This site asks a binder to cover greasy and aromatic patches while also satisfying the arginines and aspartates around them. Burying a nonpolar surface generally pays, but burying a charge without a partner is costly. The target is a TetR/AcrR family transcriptional regulator from Mycobacteriales, and the starting design is a 73-residue minibinder.

Target sequence: MGARDRPSVPTRSDRDRILDAAEVCLLERGIGKTTMAEVAAAAGVSRAWLYRLYQDKVSLFGAVMVRIDSVHWQSEGVRVRAATTLVDTIVESVLLARQMQQRPLIVKLRESEPAAFSQVAEIGMQHFIPWLSATWRGYLVAAQRRGEVSPEISLDLASEWVARIVLSMCTVPSRVVDTDDRDSMRPFVNQFLLHGLHAPTTAAESEKANASTG

Starting binder: DPYFSKDFLAYLEVLIKLNYKDVNKFQKLINKFKAAESKEAREKYLKKMAKFLKEQGFSKEEIEAVIKFFRKL

Predicted starting complex, target first:
């Protein structure tokens, strides 16, 4: 190796620069007062290129919110990654997502710009479902390898189901469980994930039940 | 584990960087890839996915990592 090559600062893509600039604008001016022209100027890209990548301000800030959430998961998600059961993976995921909803920026936007925030959040949810589903597919594959999930269950369907449950629990307050407390969440998640309202569904369980009556 | 690999993380980064309409369009290509019943159909949709990402301005390295992830599924 010649003179030890230090890695140069990684080259930022146009999308990275745009999202960085948009996030700064969001923090400084909020949603309503930020214009696409200001973001393009701050990112050092043309307005035409910005509109090619993000068709309007709502779409742009939706992507910013998804990125903020992904960074939150990466930096604060140690307990999710360390969880050794599917139930605990779900519980820690809800707690992490609840923590995100309580961050000062989110609280401020919801309070000061509720209509604009609602539009951005709606677009963000459309963005979130594919991302959350992909993330949850990984956790469900691991759970299946541990024997916690039947090999007959569609992991695509299960991952979207779980992603939607996590999203629901982080955004709408529960009337029956403290979604900010893991000891309250664990029995709730366990009961409905494994022992919920579903009738016995396995052929073996149905055959066993019939045999004991016959 | 493919779902904890560098290639999977590259796929997640692409999802973050796309706008919502492009995420949905990309997801439809993924669904067609997953539904493909032949090696030829799977390769067809992998090529369409790569072309889509190239049109969205992703680097060759990013695209190759994403395609590698899906090829292992």
């Amino acid at each position: 190796m010649g003179a030890r090559d230090r890695p140069s600062v990684p080259t930022r893509s146009d999308r990275d620069r745009i999202l960085d600039a948009a996030e700064v604008c969001l923090l400084e001016r909020g949603i309503g007062k930020t214009t696409m022209a200001e973001v393009a100027a701050a990112a050092g890209v043309s307005r035409a290129w910005l509109y090619r990548l993000y068709q309007d301000k709502v779409s742009l800030f939706g992507a910013v919110m998804v990125r903020i959430d992904s960074v939150h998961w990466q930096s604060e998600g140690v307990r999710v990654r360390a969880a050794t059961t599917l139930v605990d993976t779900i519980v820690e995921s809800v707690l992490l997502a609840r923590q995100m909803q309580q961050r000062p920026l989110i609280v401020k936007l919801r309070e000061s710009e509720p209509a604009a925030f609602s539009q951005v959040a709606e677009i963000g949810m459309q963005h979130f479902i594919p991302w959350l589903s992909a993330t949850w597919r990984g956790y469900l594959v691991a759970a299946q390898r541990r024997g916690e999930v039947s090999p007959e269950i569609s992991l695509d369907l299960a991952s979207e189901w779980v992603a939607r449950i996590v999203l629901s629990m982080c955004t709408v307050p529960s009337r029956v469980v403290d979604t900010d407390d893991r000891d309250s969440m664990r029995p709730f998640v366990n009961q409905f994930l494994l022992h919920g309202l579903h009738a016995p569904t396995t052929a073996a369980e149905s055959e066993k039940a019939n045999a004991s009556t016959g | 584990d493919p779902y904890f690999s560098k290639d999977f993380l590259a796929y997640l980064e692409v999802l973050i960087k796309l706008n919502y309409k492009d995420v949905n369009k990309f997801q439809k290509l993924i669904n067609k890839f997953k539904a493909a019943e032949s090696k030829e159909a799977r390769e067809k949709y992998l090529k369409k996915m790569a072309k889509f990402l190239k049109e969205q301005g992703f680097s060759k390295e990013e695209i190759e990592a994403v395609i590698k992830f899906f090829r292992k599924l």

All structures are computed, and every change in binding is a prediction rather than a measurement. Each variant is built on the incumbent, the best design so far, and compared with it. Replacements are always in the binder.

## Positions 2, 3, 12 and 15

What does P2→Y + Y3→R + L12→R + L15→A do? It is predicted to diminish binding sharply, and no reliable pose emerges. In the incumbent, binder Y3 lies against target R137 and G138, while binder L12 and L15 cover target W131. Adding positive charges and trimming nonpolar cover plausibly spoils both patches, though no single replacement can be blamed.

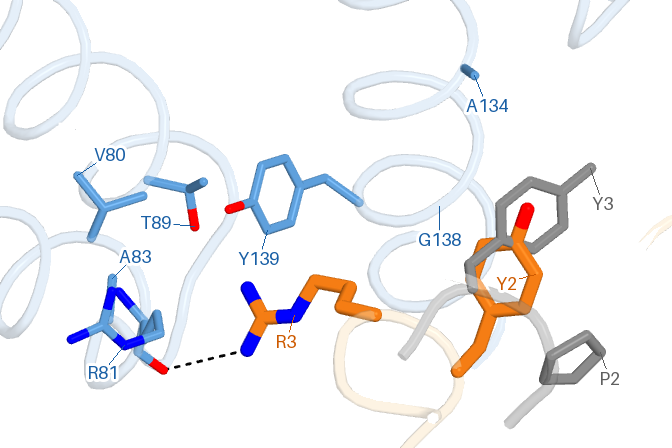
Y3→R and P2→Y near target R81, A134, G138 and Y139, with old side chains gray, new ones orange and target residues blue. Dashes in these pictures mark polar contacts in a single prediction; the text counts only contacts that most of the models share.

## Position 9

How does L9→Q fare? It is expected to give a stronger binder and becomes the incumbent. The leucine, in helix 1, has no lasting contact, whereas the glutamine just reaches target Q74. An amide may suit this polar neighbor better, but so faint a contact is only a partial explanation.

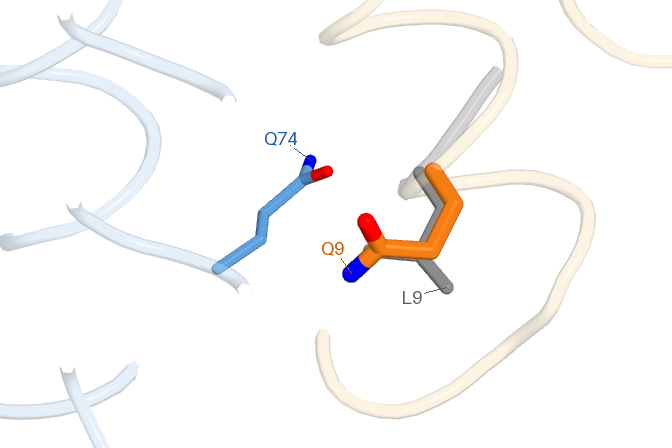
L9→Q beside target Q74.

## Positions 18 and 22

Is L18→F + D22→N favorable? The pair is computed to be highly unfavorable. Binder position 18, in a loop, keeps its backbone hydrogen bond to target H127, and position 22 loses a glancing contact with target L53. Although binder L12 gains a backbone hydrogen bond to target W131, binder Y20 loses its hydrogen bond to target Q126 and its packing on H127. The damage may therefore be indirect.

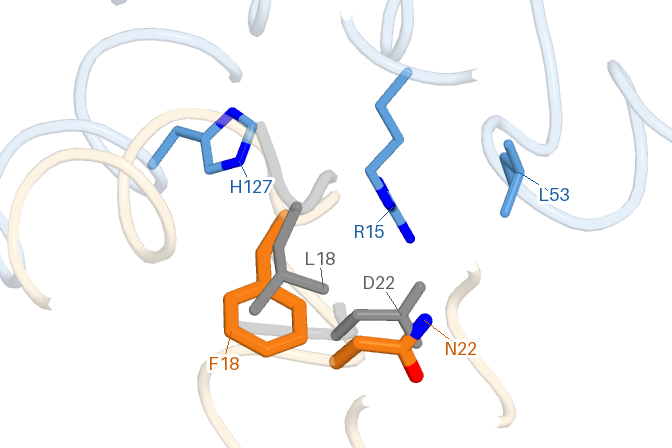
L18→F and D22→N with target R15, L53 and H127.

## Positions 13 and 62

What follows from E13→F + E62→D? The variant is predicted to bind far more weakly and cannot be placed with confidence. Neither glutamate, in helices 1 and 4, holds a steady contact in the incumbent, so lost contacts do not explain this.

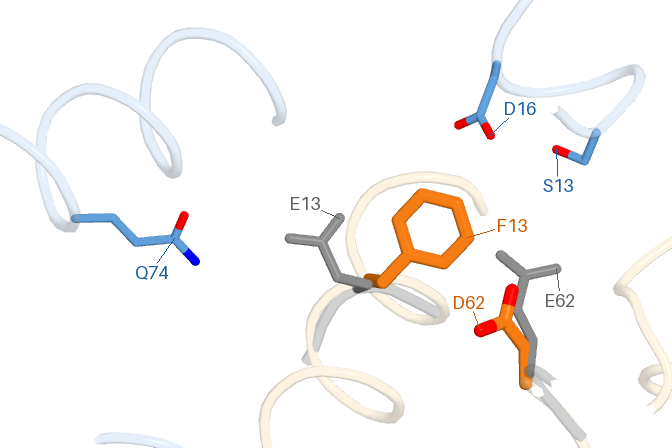
E13→F and E62→D laid onto the earlier pose, near target S13, D16 and Q74.

## Positions 3, 15, 16 and 58

How does the site take Y3→S + L15→I + I16→F + F58→K? A much weaker binder is expected, with no dependable pose. All four original residues touch the target: Y3 at R137 and G138, L15 at H127 and W131, I16 at V66, R67, S70 and W131, and F58 at R15. Phenylalanine might crowd the space at position 16, and lysine might repel target R15, but these effects cannot be separated.

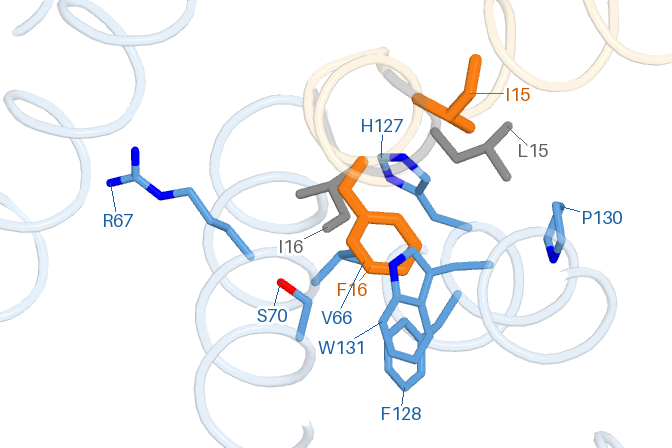
I16→F and L15→I laid onto the earlier pose, near target V66, R67, S70, H127 and W131.

## Positions 18 and 62

What about L18→F + E62→D? This combination is predicted to diminish binding. Binder F18 retains the backbone bond to target H127, but binder D62 sits near the like charge of target D16. Binder L12 gains packing on target A134, while Y20 again loses its bond to target Q126. Charge repulsion and a disturbed Y20 are both possible causes.

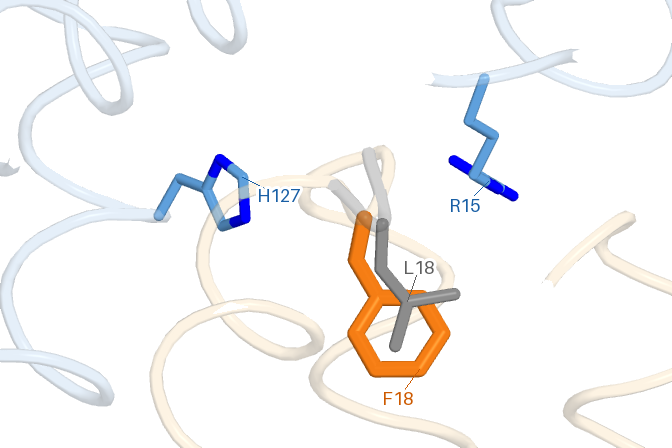
L18→F with target R15 and H127.

## Position 13

Does E13→I help on its own? It is computed to be unfavorable. Neither side chain makes a steady target contact, so there is no direct explanation. Elsewhere, the same exchange recurs: binder L12 gains target A134, and binder Y20 loses its bond to target Q126.

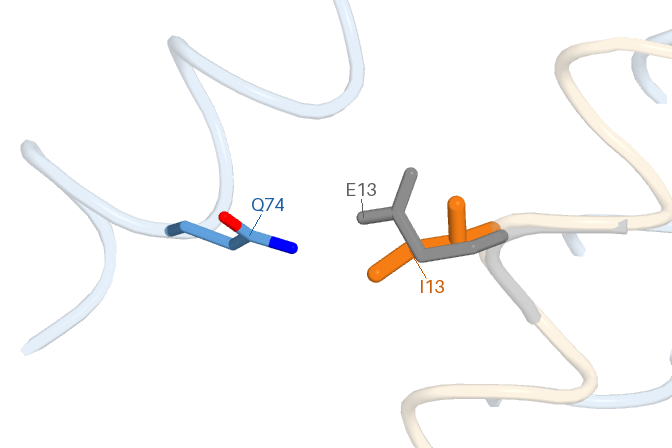
E13→I near target Q74.

## Position 19

What does N19→R do? It is predicted to diminish binding greatly, leaving no trustworthy pose. The binder's loop asparagine hydrogen-bonds to target Q55 and the backbone of L53, and rests on Y54. A long, charged arginine probably cannot reproduce that short-range polar fit.

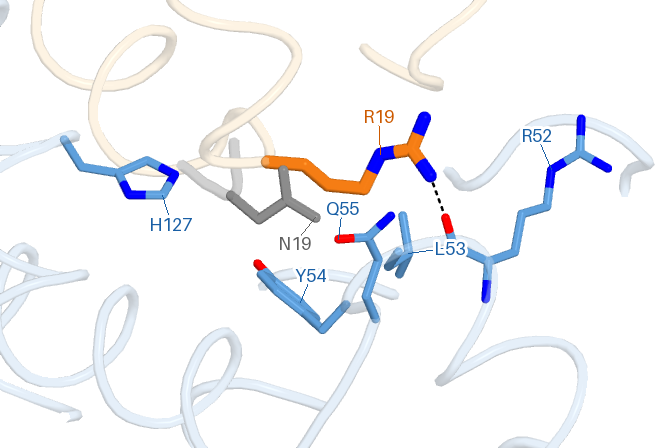
N19→R with target R52, L53, Y54, Q55 and H127.

## Position 20

How does Y20→Q compare? It is expected to make a weaker binder. The tyrosine, in helix 2, lies across target I123, Q126 and H127 and hydrogen-bonds to Q126. Glutamine still touches Q126 and forms backbone-mediated bonds with H127, but gives up the rest. The ring's broad contact seems to be worth more than these new bonds.

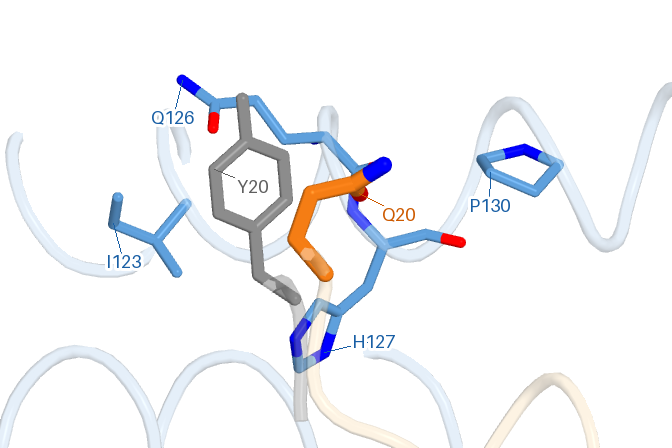
Y20→Q with target I123, Q126, H127 and P130.

## Positions 1, 18, 56 and 58

What comes of D1→M + L18→F + Q56→N + F58→L? The set is computed to be strongly unfavorable, and its pose is uncertain. Methionine cannot keep binder D1's salt bridge to target R145. Binder Q56 hydrogen-bonds to target R15 and F58 leans against it, so smaller residues may fall short. L18→F has also appeared in two weaker variants, though never alone.

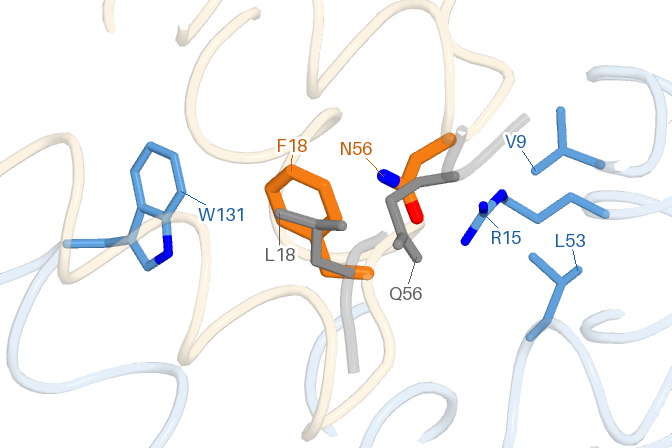
L18→F and Q56→N with target V9, R15, L53 and W131.

## Position 23

Does the extra carbon of V23→I matter? Binding is predicted to be about unchanged, and the incumbent stays. Isoleucine keeps this helix 2 position against target P130 and adds H127, while binder I16 gains a backbone bond to H127. Additional contacts need not improve the prediction.

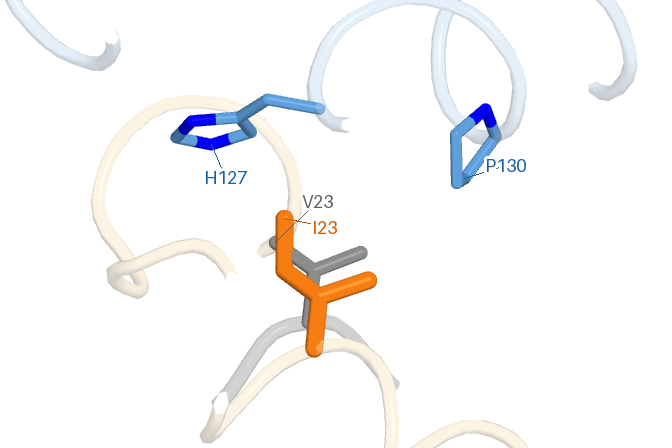
V23→I with target H127 and P130.

## Positions 3, 8, 20 and 56

How does Y3→F + F8→E + Y20→M + Q56→F fare? The variant is predicted to bind more weakly. Binder F3 leaves target R137 and G138 for R81 and Y139, and binder E8 only grazes target A134. Binder M20 loses target I123 and the bond to Q126, while F56 cannot keep the bonds to target R15. Binder D1's salt bridge also goes. New packing by binder F4 and L12 apparently cannot offset so many losses.

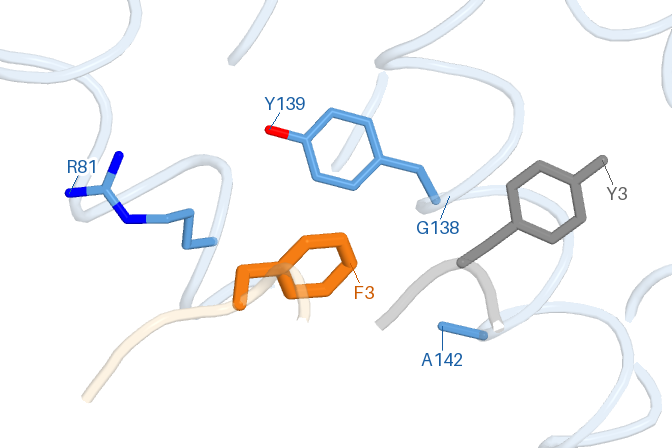
Y3→F near target R81, G138, Y139 and A142, with the old binder laid onto the new pose.

## Position 17

What happens with K17→Y? It is predicted to boost binding and joins the incumbent. The lysine, in helix 1, forms a salt bridge with target D16 and backbone bonds to R15 and Y54. Tyrosine keeps the R15 bond, hydrogen-bonds to D16, and packs against target R12, R15, D16, L19 and R67. Binder E13 and E62 also gain salt bridges to target R12. A neutral ring with a polar tip probably suits this arginine-rich pocket better than another positive charge.

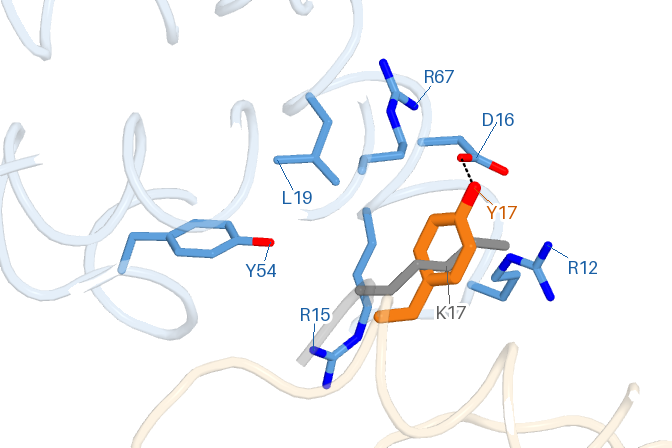
K17→Y among target R12, R15, D16, L19, Y54 and R67.

## Positions 13 and 16

What does shortening two side chains, E13→D + I16→V, do? The variant is expected to be a stronger binder, and both replacements are carried forward. Binder D13 keeps the salt bridge to target R12 and now packs against it. Binder V16 retains target V66 and R67 but releases S70 and W131, and binder Q9 gains a hydrogen bond to target Q74. Helix 1 may seat better, though neither replacement can take sole credit.

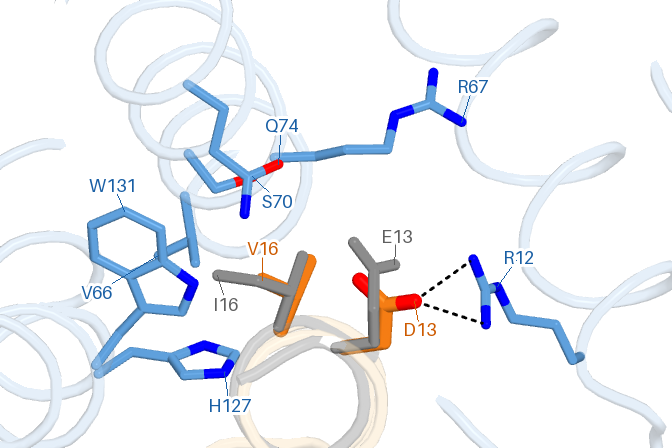
I16→V and E13→D with target R12, V66, R67, S70, Q74 and W131.

## Positions 27, 30, 49 and 63

What is the effect of Q27→M + I30→V + M49→I + I63→T? The set is computed to be favorable, and all four enter the incumbent. In helix 2, binder M27 packs on target P130, which glutamine only brushes, plausibly a better nonpolar match. The other three make no steady target contact before or after, and their share is unknown.

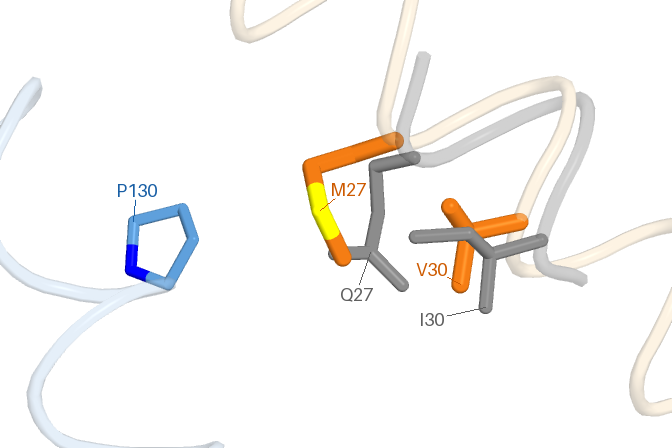
Q27→M and I30→V near target P130.

## Positions 9 and 17

How does Q9→R + Y17→D compare? It is predicted to bind much more weakly. Binder R9 loses the hydrogen bond to target Q74. Binder D17 forms a salt bridge with target R12 but gives up the tyrosine's packing and hydrogen bonds. Like the earlier lysine, it suggests that a charge pair is a poor substitute for the ring, although position 9 may contribute too.

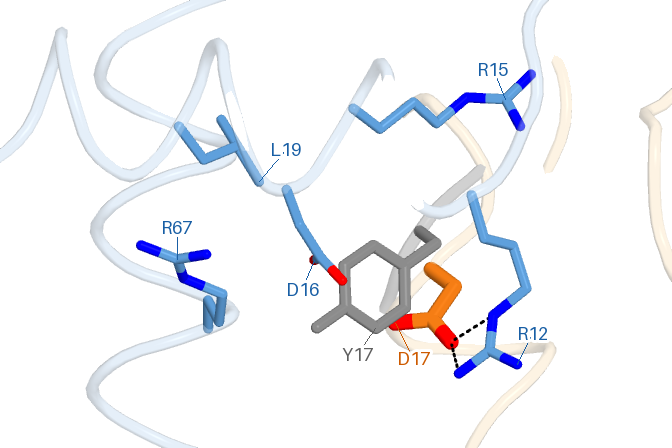
Y17→D with target R12, R15, D16, L19 and R67.

## Positions 4, 11, 21 and 62

What does F4→Y + Y11→M + K21→H + E62→Y do? A far weaker binder is expected, and the pose shifts. Binder position 4 moves from target G138 and Y139 to W73 and R81, and position 11 from target A134 to W131. Position 21 loses its light touch on target Q55, and binder Y62 trades the salt bridge to target R12 for packing on P10, T11 and R12. With the whole binder displaced, no single cause stands out.

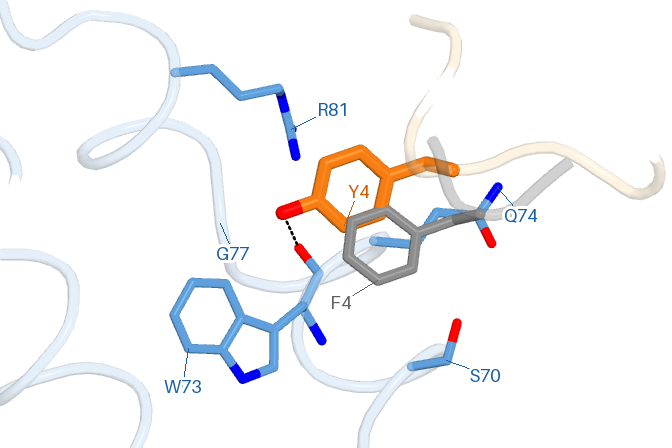
F4→Y near target S70, W73, Q74, G77 and R81, with the old binder laid onto the new pose.

## What the target wants

The best design carries L9→Q + E13→D + I16→V + K17→Y + Q27→M + I30→V + M49→I + I63→T. It is predicted to bind far more tightly than the start, with a confidently modelled interface.

Final binder: DPYFSKDFQAYLDVLVYLNYKDVNKFMKLVNKFKAAESKEAREKYLKKIAKFLKEQGFSKEETEAVIKFFRKL

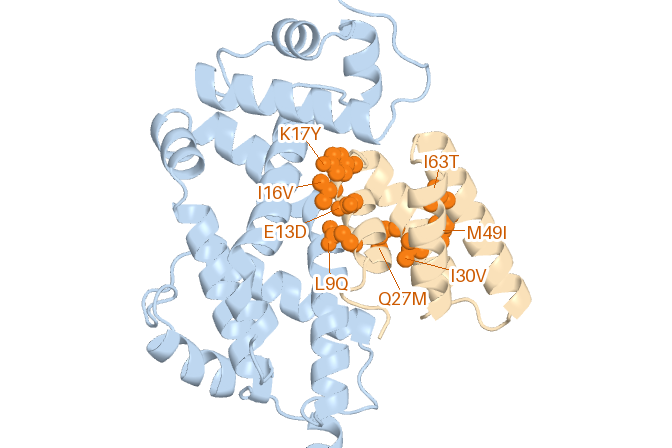
The final complex, with the target pale blue, the binder pale orange and side chains that differ from the start as orange spheres.

The predictions favor tyrosine at binder position 17, among the target's arginines, and at 20, across target I123, Q126 and H127. They favor a short amide at 19 for the target's L53 loop, and glutamine over leucine at 9, facing target Q74. Single replacements support each of these choices.

Other preferences rest on combined replacements and modelled contacts. Aromatic binder residues at 3, 4, 8 and 11 cover the target from A134 to Y139. Leucines at 12 and 15 cover target W131, a compact valine at 16 meets target V66 and R67, and nonpolar residues at 23 and 27 meet target P130. Around these, binder D13 and E62 pair with target R12, D1 with target R145, and K34 with target D156, while binder Q56 hydrogen-bonds to target R15.

The predictions argue against charge at binder position 17, arginine at 19, nonpolar residues at 13 and losing the ring at 20. Less directly, they discourage phenylalanine at 18 and changes that disturb binder Y20's hydrogen bond to target Q126.